# Reading a helical minibinder's interface with a DUF4385 protein

The binder covers a largely helical surface of a DUF4385 domain-containing protein from Dothideomycetes, where aromatic residues, leucines and methionines lie among many arginines and lysines. It is a 68-residue minibinder that makes contact mainly through helices 1 and 3. All structures and binding outcomes here are computed, and none comes from an experiment.

Target sequence: MATPTPKPTTPLRLSHLSYRIGRGETGVLTYEPYKSALLPLWRFRTPALARTSAAALYARFLAYDAADDFVGMDMARKFVQMGMTRAMRYANHAGGRKYTRGSGAELPKSEGHEGQEDKLAAAAVFRDTLARCRDHEGYKARKEAFLKEQRAWDRERKRAEKAGGNDETDR

Starting binder: QDPFDEDRRAYDEFIRDAADMRELARRKSRGPQSPDVREFLRLYGRFDANEATEAERLRAIDLLFKLQ

Computed backbone of the complex, before any changes:
Amino acid sequence: MATPTPKPTTPLRLSHLSYRIGRGETGVLTYEPYKSALLPLWRFRTPALARTSAAALYARFLAYDAADDFVGMDMARKFVQMGMTRAMRYANHAGGRKYTRGSGAELPKSEGHEGQEDKLAAAAVFRDTLARCRDHEGYKARKEAFLKEQRAWDRERKRAEKAGGNDETDR
Amino acid sequence: QDPFDEDRRAYDEFIRDAADMRELARRKSRGPQSPDVREFLRLYGRFDANEATEAERLRAIDLLFKLQ
Repeated sequence: MATPTPKPTTPLRLSHLSYRIGRGETGVLTYEPYKSALLPLWRFRTPALARTSAAALYARFLAYDAADDFVGMDMARKFVQMGMTRAMRYANHAGGRKYTRGSGAELPKSEGHEGQEDKLAAAAVFRDTLARCRDHEGYKARKEAFLKEQRAWDRERKRAEKAGGNDETDR
Repeated sequence: QDPFDEDRRAYDEFIRDAADMRELARRKSRGPQSPDVREFLRLYGRFDANEATEAERLRAIDLLFKLQ
């Protein structure tokens, strides 16, 4: 079966082409409307909260897949990844810090501190869910298609800007 | 919004730490690059590209606090 005819670019798809998967977890984790929809679902403090949170984020990931919304899928995946990262940080260091603020002095790595086992368990929940997101066939296919379309759109924009004038302010 | 909620506090800290990494990377790209700075810039590049492993993400944050 040949690949299906590409979908026509809609205004929503055009706005999404500015989304950068790799640029920069800060810029992406605040990207609206997805941040406002996903942040309330994000909880990592206990294993029970992490299980509920990961399940809810994955359900939203699947809902975005059904809506042909790669950006939503990727945002949900990034919140899952943040859950894993923060839970591991707190598992490795009581209070979540390795170095003092200001001085930069290294704090000792904690072992057996209160809550360490719970944070390790929470991290494992998010790690498993993150793998499910990354292995999801719809996610992989949409990511590939999105990046290809984004690169083509970036080239067309750059070409149009150059042909339309001599105003170079890209620096 | 519960200001004592550990989850929300951790999100806010993550956003702040990520922003601080971006600013540190801008500053250190212009100056002398010690071994720690070189490692930080490499890891930040992978973090920013969403290619970093979990260990690399944790190491990048640790270097942020060391180099600030």

Mutations are always in the binder. Each variant is built on and compared with the parent, meaning the best design so far.

## The hydrophobic patch and the edge of helix 2

Y11G+D48L+E54H ranks far worse than the starting parent. Binder Tyr11 normally lies against target Leu39, Trp42, Phe79 and Met82 and hydrogen-bonds to the Leu29 backbone, while binder Asp48 and Glu54 hydrogen-bond to target Arg23 and Thr85, respectively. Glycine removes the ring and tends to destabilize helices, making it a likely culprit, but the mutations are not separated and the variant has no reliable pose.

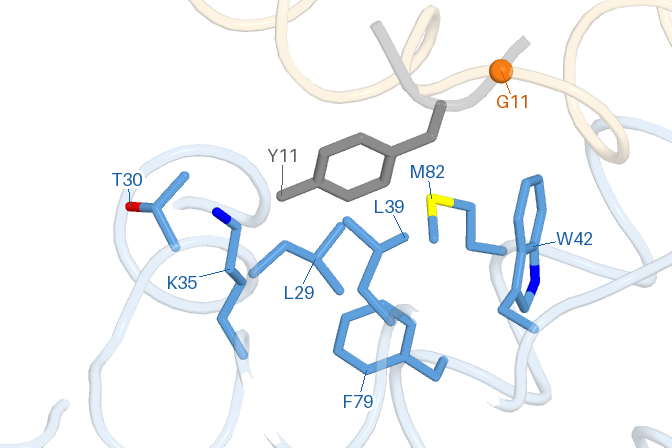
Y11G overlaid on the parent's pose near target Leu39, Trp42 and Phe79, with the old side chain gray, the new one orange and target residues blue. The close-ups each come from a single predicted structure, whose polar contacts are dashed; the discussion ignores those that don't recur across predictions.

D48H alone leaves the ranking about where it was. Asp48 on helix 2 shares a backbone hydrogen bond with target Arg23, whereas histidine only grazes that loop, so the bond seems dispensable.

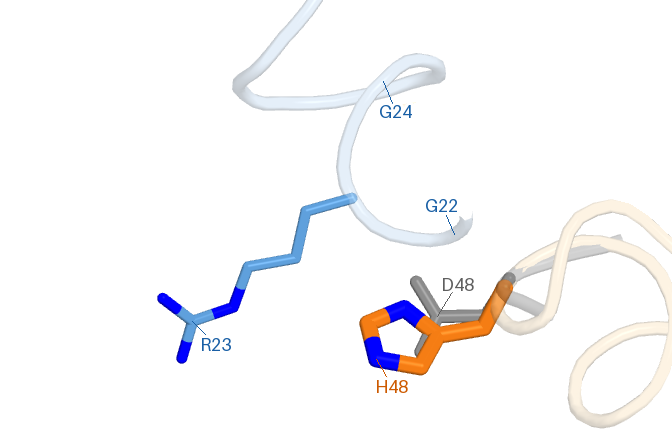
D48H beside target Gly22, Arg23 and Gly24.

## The contact faces of helices 1 and 3

R16Y+D62Y is predicted to weaken binding. It removes a like-charge contact between binder Arg16 and target Arg101, but also the salt bridges from binder Asp62 to target Arg89 and Lys98. Losing the acid may outweigh any relief, although the placement of the tyrosines is uncertain.

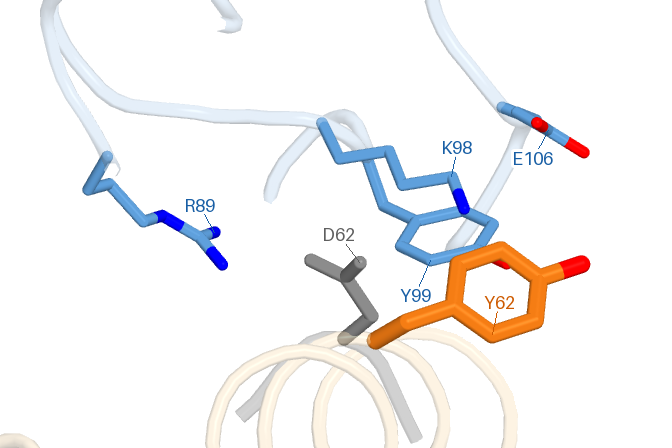
D62Y overlaid on the parent's pose, with target Arg89, Lys98 and Tyr99.

For E6I+E13I+A18G, the predicted effect is negative. On helix 1, Glu6 pairs with target Lys119, Glu13 pairs with target Arg86, and Ala18 touches target Thr26. Isoleucine cannot form salt bridges and glycine may loosen the helix, but no dependable pose distinguishes these explanations.

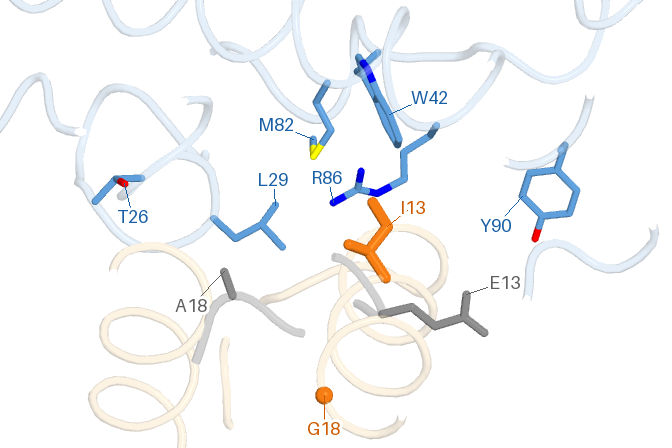
E13I and A18G with target Thr26, Arg86 and Tyr90.

Predicted affinity decreases with A10S+D17Y+R57W. Binder Ala10 rests on target Trp42 and Phe44, binder Asp17 pairs with target Arg86 and Arg101, and binder Arg57 pairs with target Glu25. The new arrangement is unresolved, so either a hydroxyl among aromatic rings or the lost charges could be responsible.

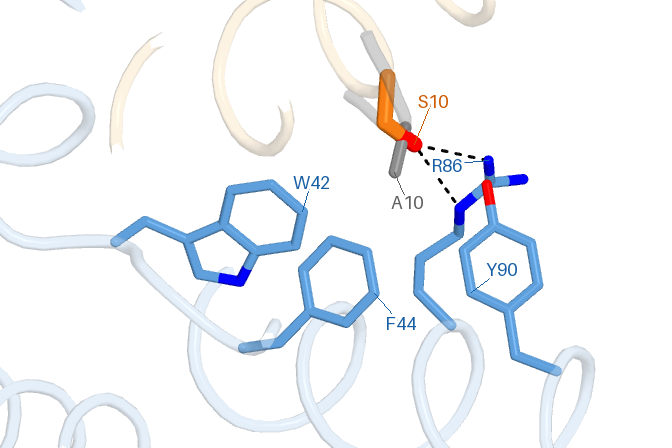
A10S near target Trp42 and Phe44.

A18S+L58Y ranks worse. In the parent, Ala18 meets target Thr26, and Leu58 on helix 3 lies along target Arg89. Serine suits helices less well than alanine, and tyrosine needs more room than leucine, though the modelled complex is too uncertain to confirm either cost.

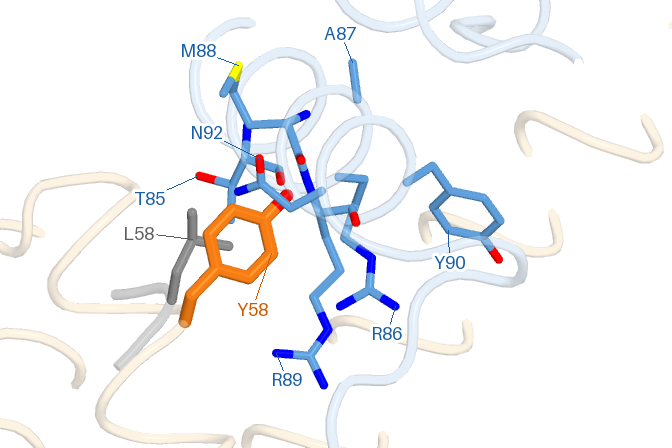
L58Y overlaid on the parent's pose, near target Thr85, Met88 and Arg89.

The charge reversals E6R+R16E have a negative predicted effect. Glu16 could in principle attract target Arg101, but Arg6 puts a positive charge where the parent's glutamate meets target Arg45 and Lys119. Repulsion there is plausible, with no trustworthy pose to show it.

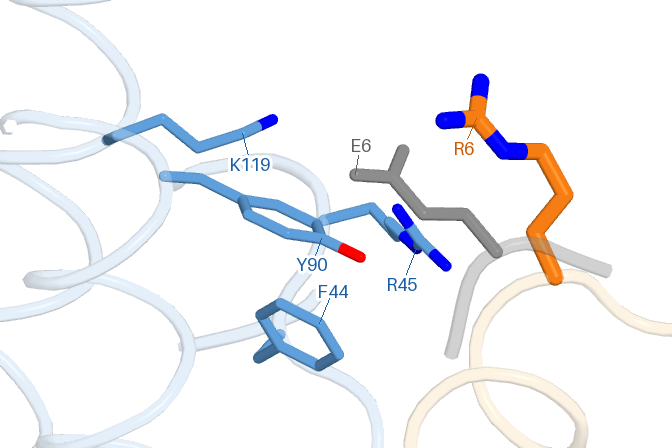
E6R with target Arg45, Tyr90 and Lys119.

With R16Y+R59V, predicted affinity decreases. Binder Arg16 leans on target Arg101, while Arg59 on helix 3 has no lasting partner on the target. The variant cannot be placed reliably, and the contacts offer little explanation. Both replacements favor helices less than arginine does, which may matter.

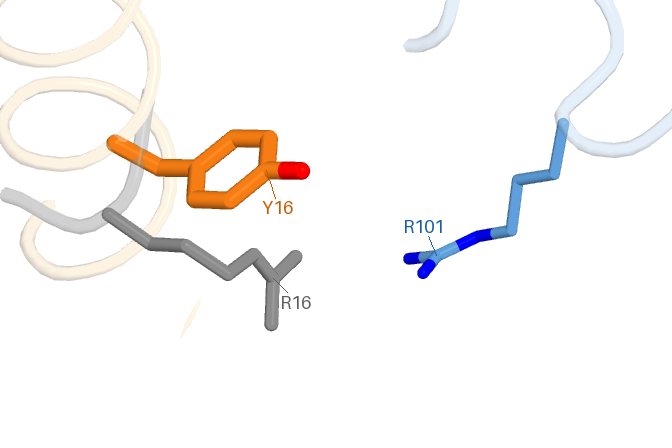
R16Y beside target Arg101.

R8E on its own is predicted to weaken binding. Binder Arg8 lies against target Leu39, and the glutamate's position is uncertain. A shorter side chain may cover the leucine less well, or another acid may unsettle an already acidic stretch of helix 1.

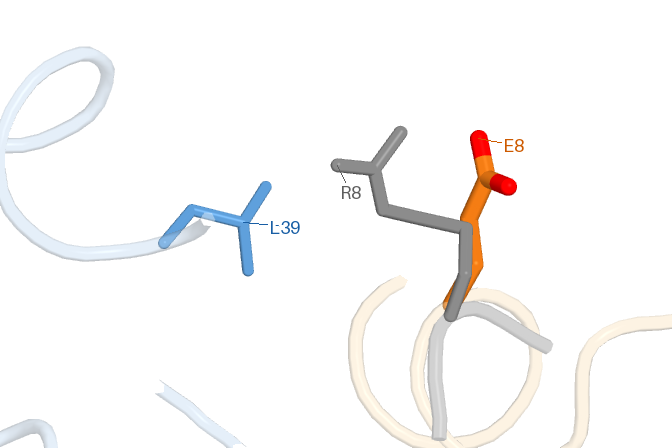
R8E next to target Leu39.

## Around the target's basic loop

R57T makes no appreciable difference to the ranking. On helix 3, Arg57 pairs with target Glu25 and touches Gln81, while the threonine contacts target Thr85 instead. That salt bridge therefore looks optional.

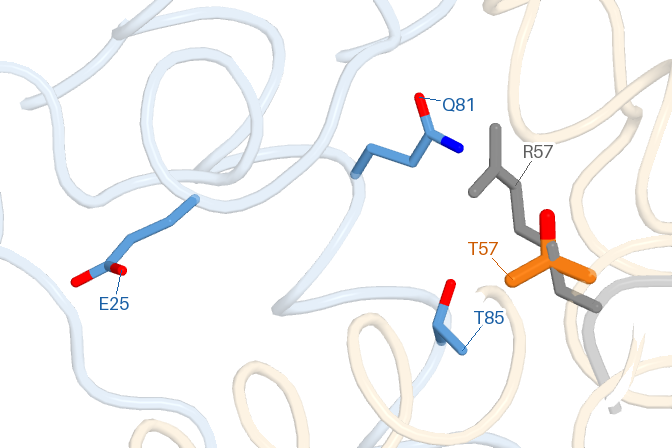
R57T with target Glu25, Gln81 and Thr85.

D62W+F65D ranks about level with the parent. Trp62 touches target Asn92 and Lys98 but gives up the aspartate's salt bridges to Arg89 and Lys98. One turn along helix 3, Asp65 replaces a ring lying on the target's basic loop and pairs with target Arg89 and Arg97. The new acid may compensate for the lost one.

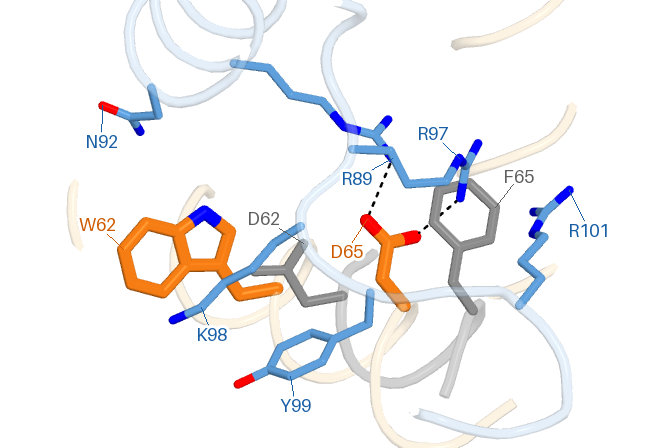
D62W and F65D among target Arg89, Arg97, Lys98 and Tyr99.

The predicted effect of R8A+R16E is negative. It removes the binder arginines that touch target Leu39 and Arg101, and yields no well-defined complex. Every replacement of Arg16 has accompanied a worse rank despite removing a like-charge contact, but none tests that position alone.

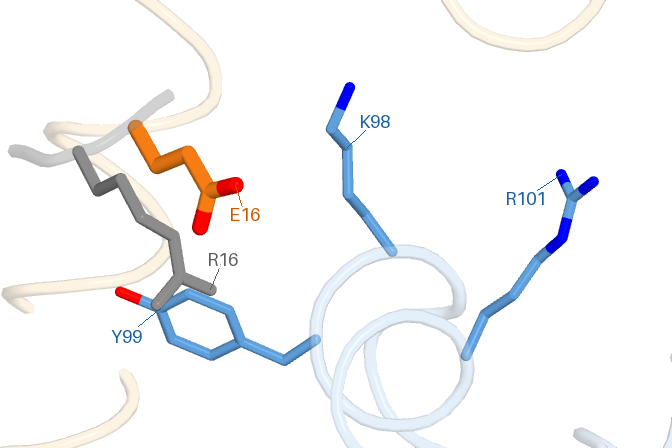
R16E near target Lys98, Tyr99 and Arg101.

## The start of helix 1 and both ends of helix 3

D7E+F65R leaves predicted affinity essentially unchanged. Binder Glu7 keeps the aspartate's salt bridge to target Arg43 and its hydrogen bonds to the Phe44 and Arg45 backbone, and also reaches Trp42. Binder Arg65 loses the phenylalanine's contacts with the basic loop. Both mutations may be neutral, or they may cancel.

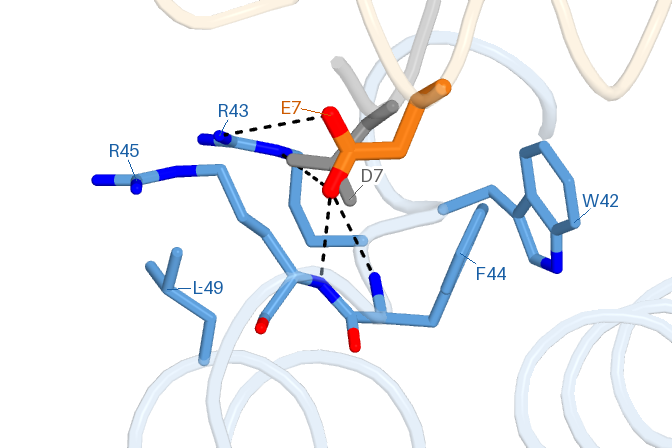
D7E with target Trp42, Arg43, Phe44 and Arg45.

D7E+F47I ranks far better and becomes the parent. Glu7 again reaches target Trp42 while holding Arg43. On helix 2, Phe47 lay against target Glu25, whereas Ile47 merely brushes target Gly22. Binder Asp17 also switches from target Arg86 and Arg101 to Arg89. The longer acid may fit better, and removing a ring beside a carboxylate may help, but neither mutation is isolated and the contacts do not explain so large a gain.

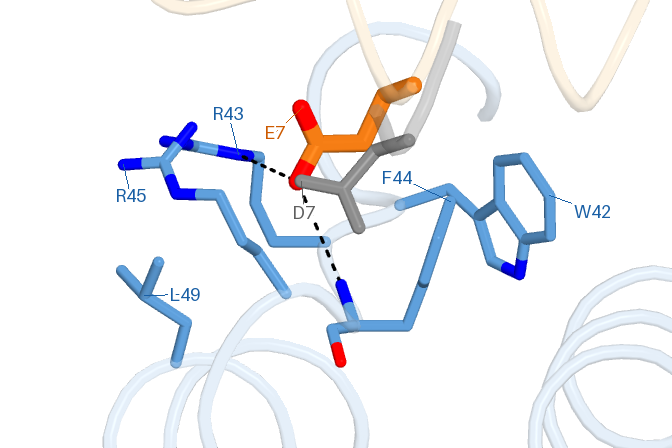
D7E against target Trp42, Arg43 and Phe44.

Predicted affinity increases with N50D+F65E+K66A, and all three are carried forward. In the loop before helix 3, Asp50 retains the asparagine's contact with target Ile21 and adds salt bridges to Arg77, Arg134 and Lys143. Binder Glu65 pairs with target Arg89, which phenylalanine only rested on, and Ala66 drops the lysine's contacts with target Tyr99 and Gly104. Each mutation makes the binder more negative, so a better charge match is a reasonable inference for the set.

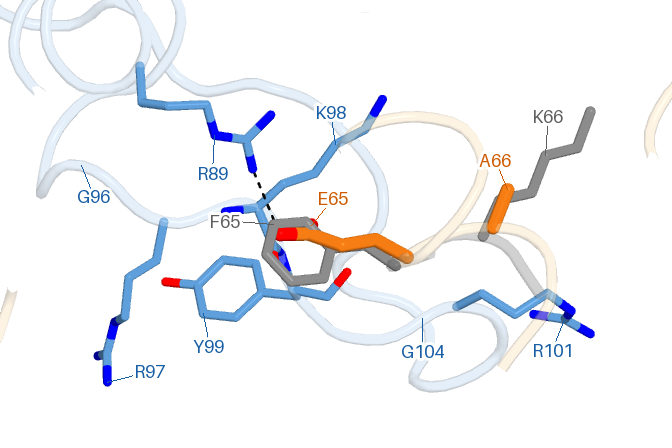
F65E and K66A near target Arg89, Arg97 and Tyr99.

## Around target Arg86 and Arg89

A10F ranks worse than this new parent. Binder Ala10 sits against target Trp42, Phe44 and Arg86, and phenylalanine keeps the aromatic neighbors but trades Arg86 for Tyr90. Binder Glu6 also loses its salt bridge to target Lys119. The rigid ring may be too bulky for helix 1 to sit as before.

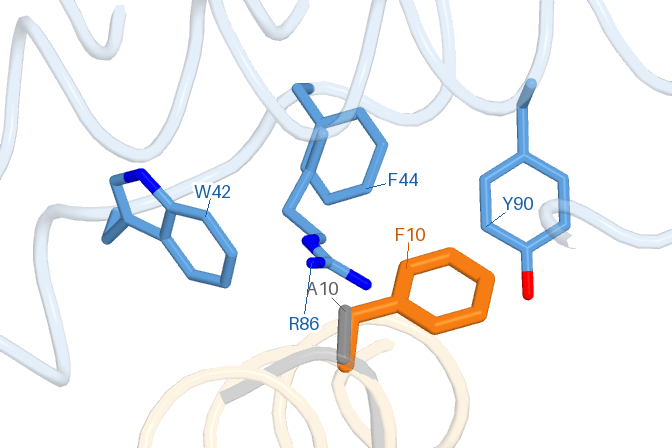
A10F among target Trp42, Phe44, Arg86 and Tyr90.

P3E+A10E+D48Y has little net predicted effect. Binder Glu3 exchanges a backbone hydrogen bond for a salt bridge with target Arg43, and Tyr48 makes a backbone hydrogen bond with target Arg23. Binder Glu10 pairs with target Arg86 and hydrogen-bonds to Tyr90, suggesting that a flexible side chain with polar partners can fit here. The added contacts bring no better rank, so the parent stays.

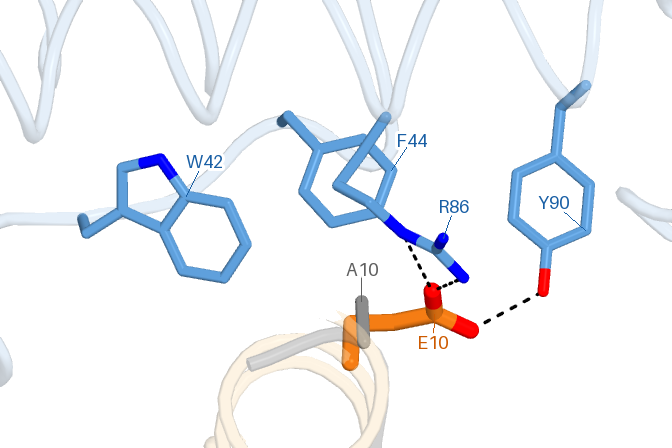
A10E with target Trp42, Phe44, Arg86 and Tyr90.

I47L+D62S+E65L is predicted to weaken binding sharply. Binder position 47 hardly contacts the target before or after. Asp62 and Glu65, however, both paired with target Arg89, while Ser62 only skims target Gly104 and Leu65 rests on target Tyr99. Removing both acids is the likeliest cause, consistent with D62W+F65D, which kept an acid here and held its rank.

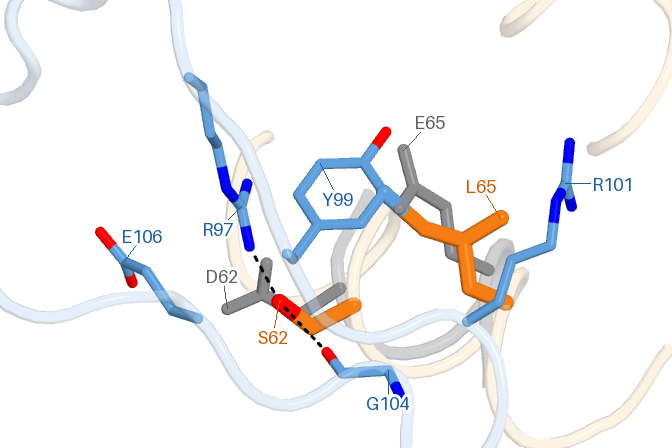
D62S and E65L near target Tyr99 and Gly104, with the parent overlaid on the variant's pose.

F14H is predicted to strengthen binding and is kept. In the middle of helix 1, Phe14 touches target Leu29, Met82 and Arg86. Histidine stays against Met82 and Arg86, exchanges Leu29 for Thr85, and adds a hydrogen bond to Arg86. A smaller, polar ring probably suits this border between hydrophobic and charged surface. Binder Glu13 and Glu65 also gain salt bridges to target Arg101 and Arg97, respectively.

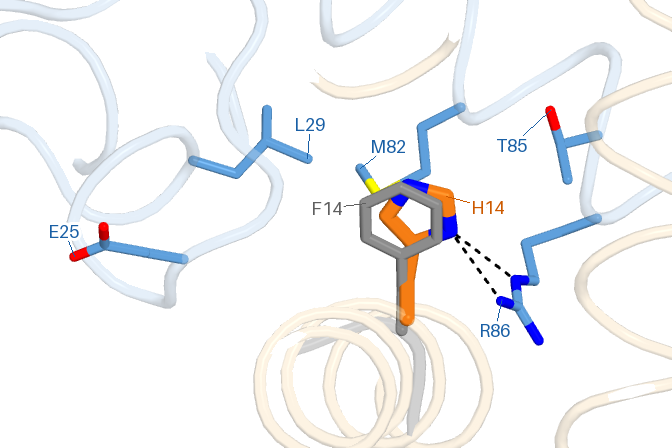
F14H with target Met82, Thr85 and Arg86.

## The whole interface

The best design carries D7E+F14H+F47I+N50D+F65E+K66A. It ranks far better than the start, and its interface is predicted with confidence.

Final binder: QDPFDEERRAYDEHIRDAADMRELARRKSRGPQSPDVREFLRLYGRIDADEATEAERLRAIDLLEALQ

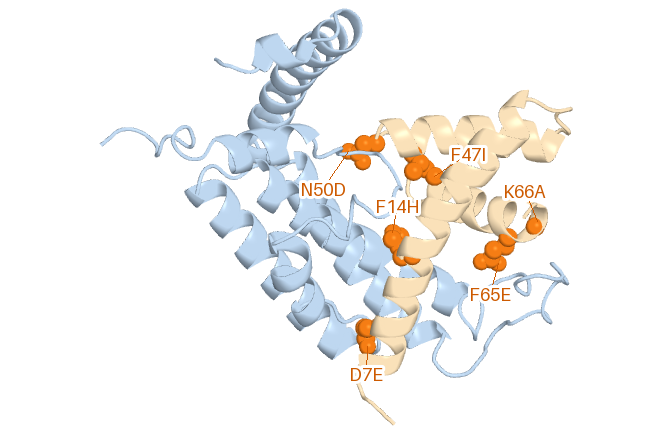
The final complex, with the target pale blue, the binder pale orange and side chains that differ from the start as orange spheres.

The predictions favor a compact hydrophobic contact surrounded by well-placed acids. On binder helix 1, that means Tyr11 on the hydrophobic patch, a small Ala10 beside it, His14 hydrogen-bonding to target Arg86, and Glu7 reaching target Arg43. Further along, they favor Asp50 facing target Arg77, Arg134 and Lys143, and acids at binder positions 62 and 65 facing target Arg89. Ile47 belongs to the favored set too, although among the retained mutations only F14H is tested alone.

Binder positions 48 and 57 tolerate some change. The predictions argue against a bulky ring at 10, stripping the acids from the end of helix 3 and, less directly, removing Tyr11 or Arg16. Negative charge appears useful only where it has a partner: at position 8, facing a target leucine, arginine ranks better than glutamate.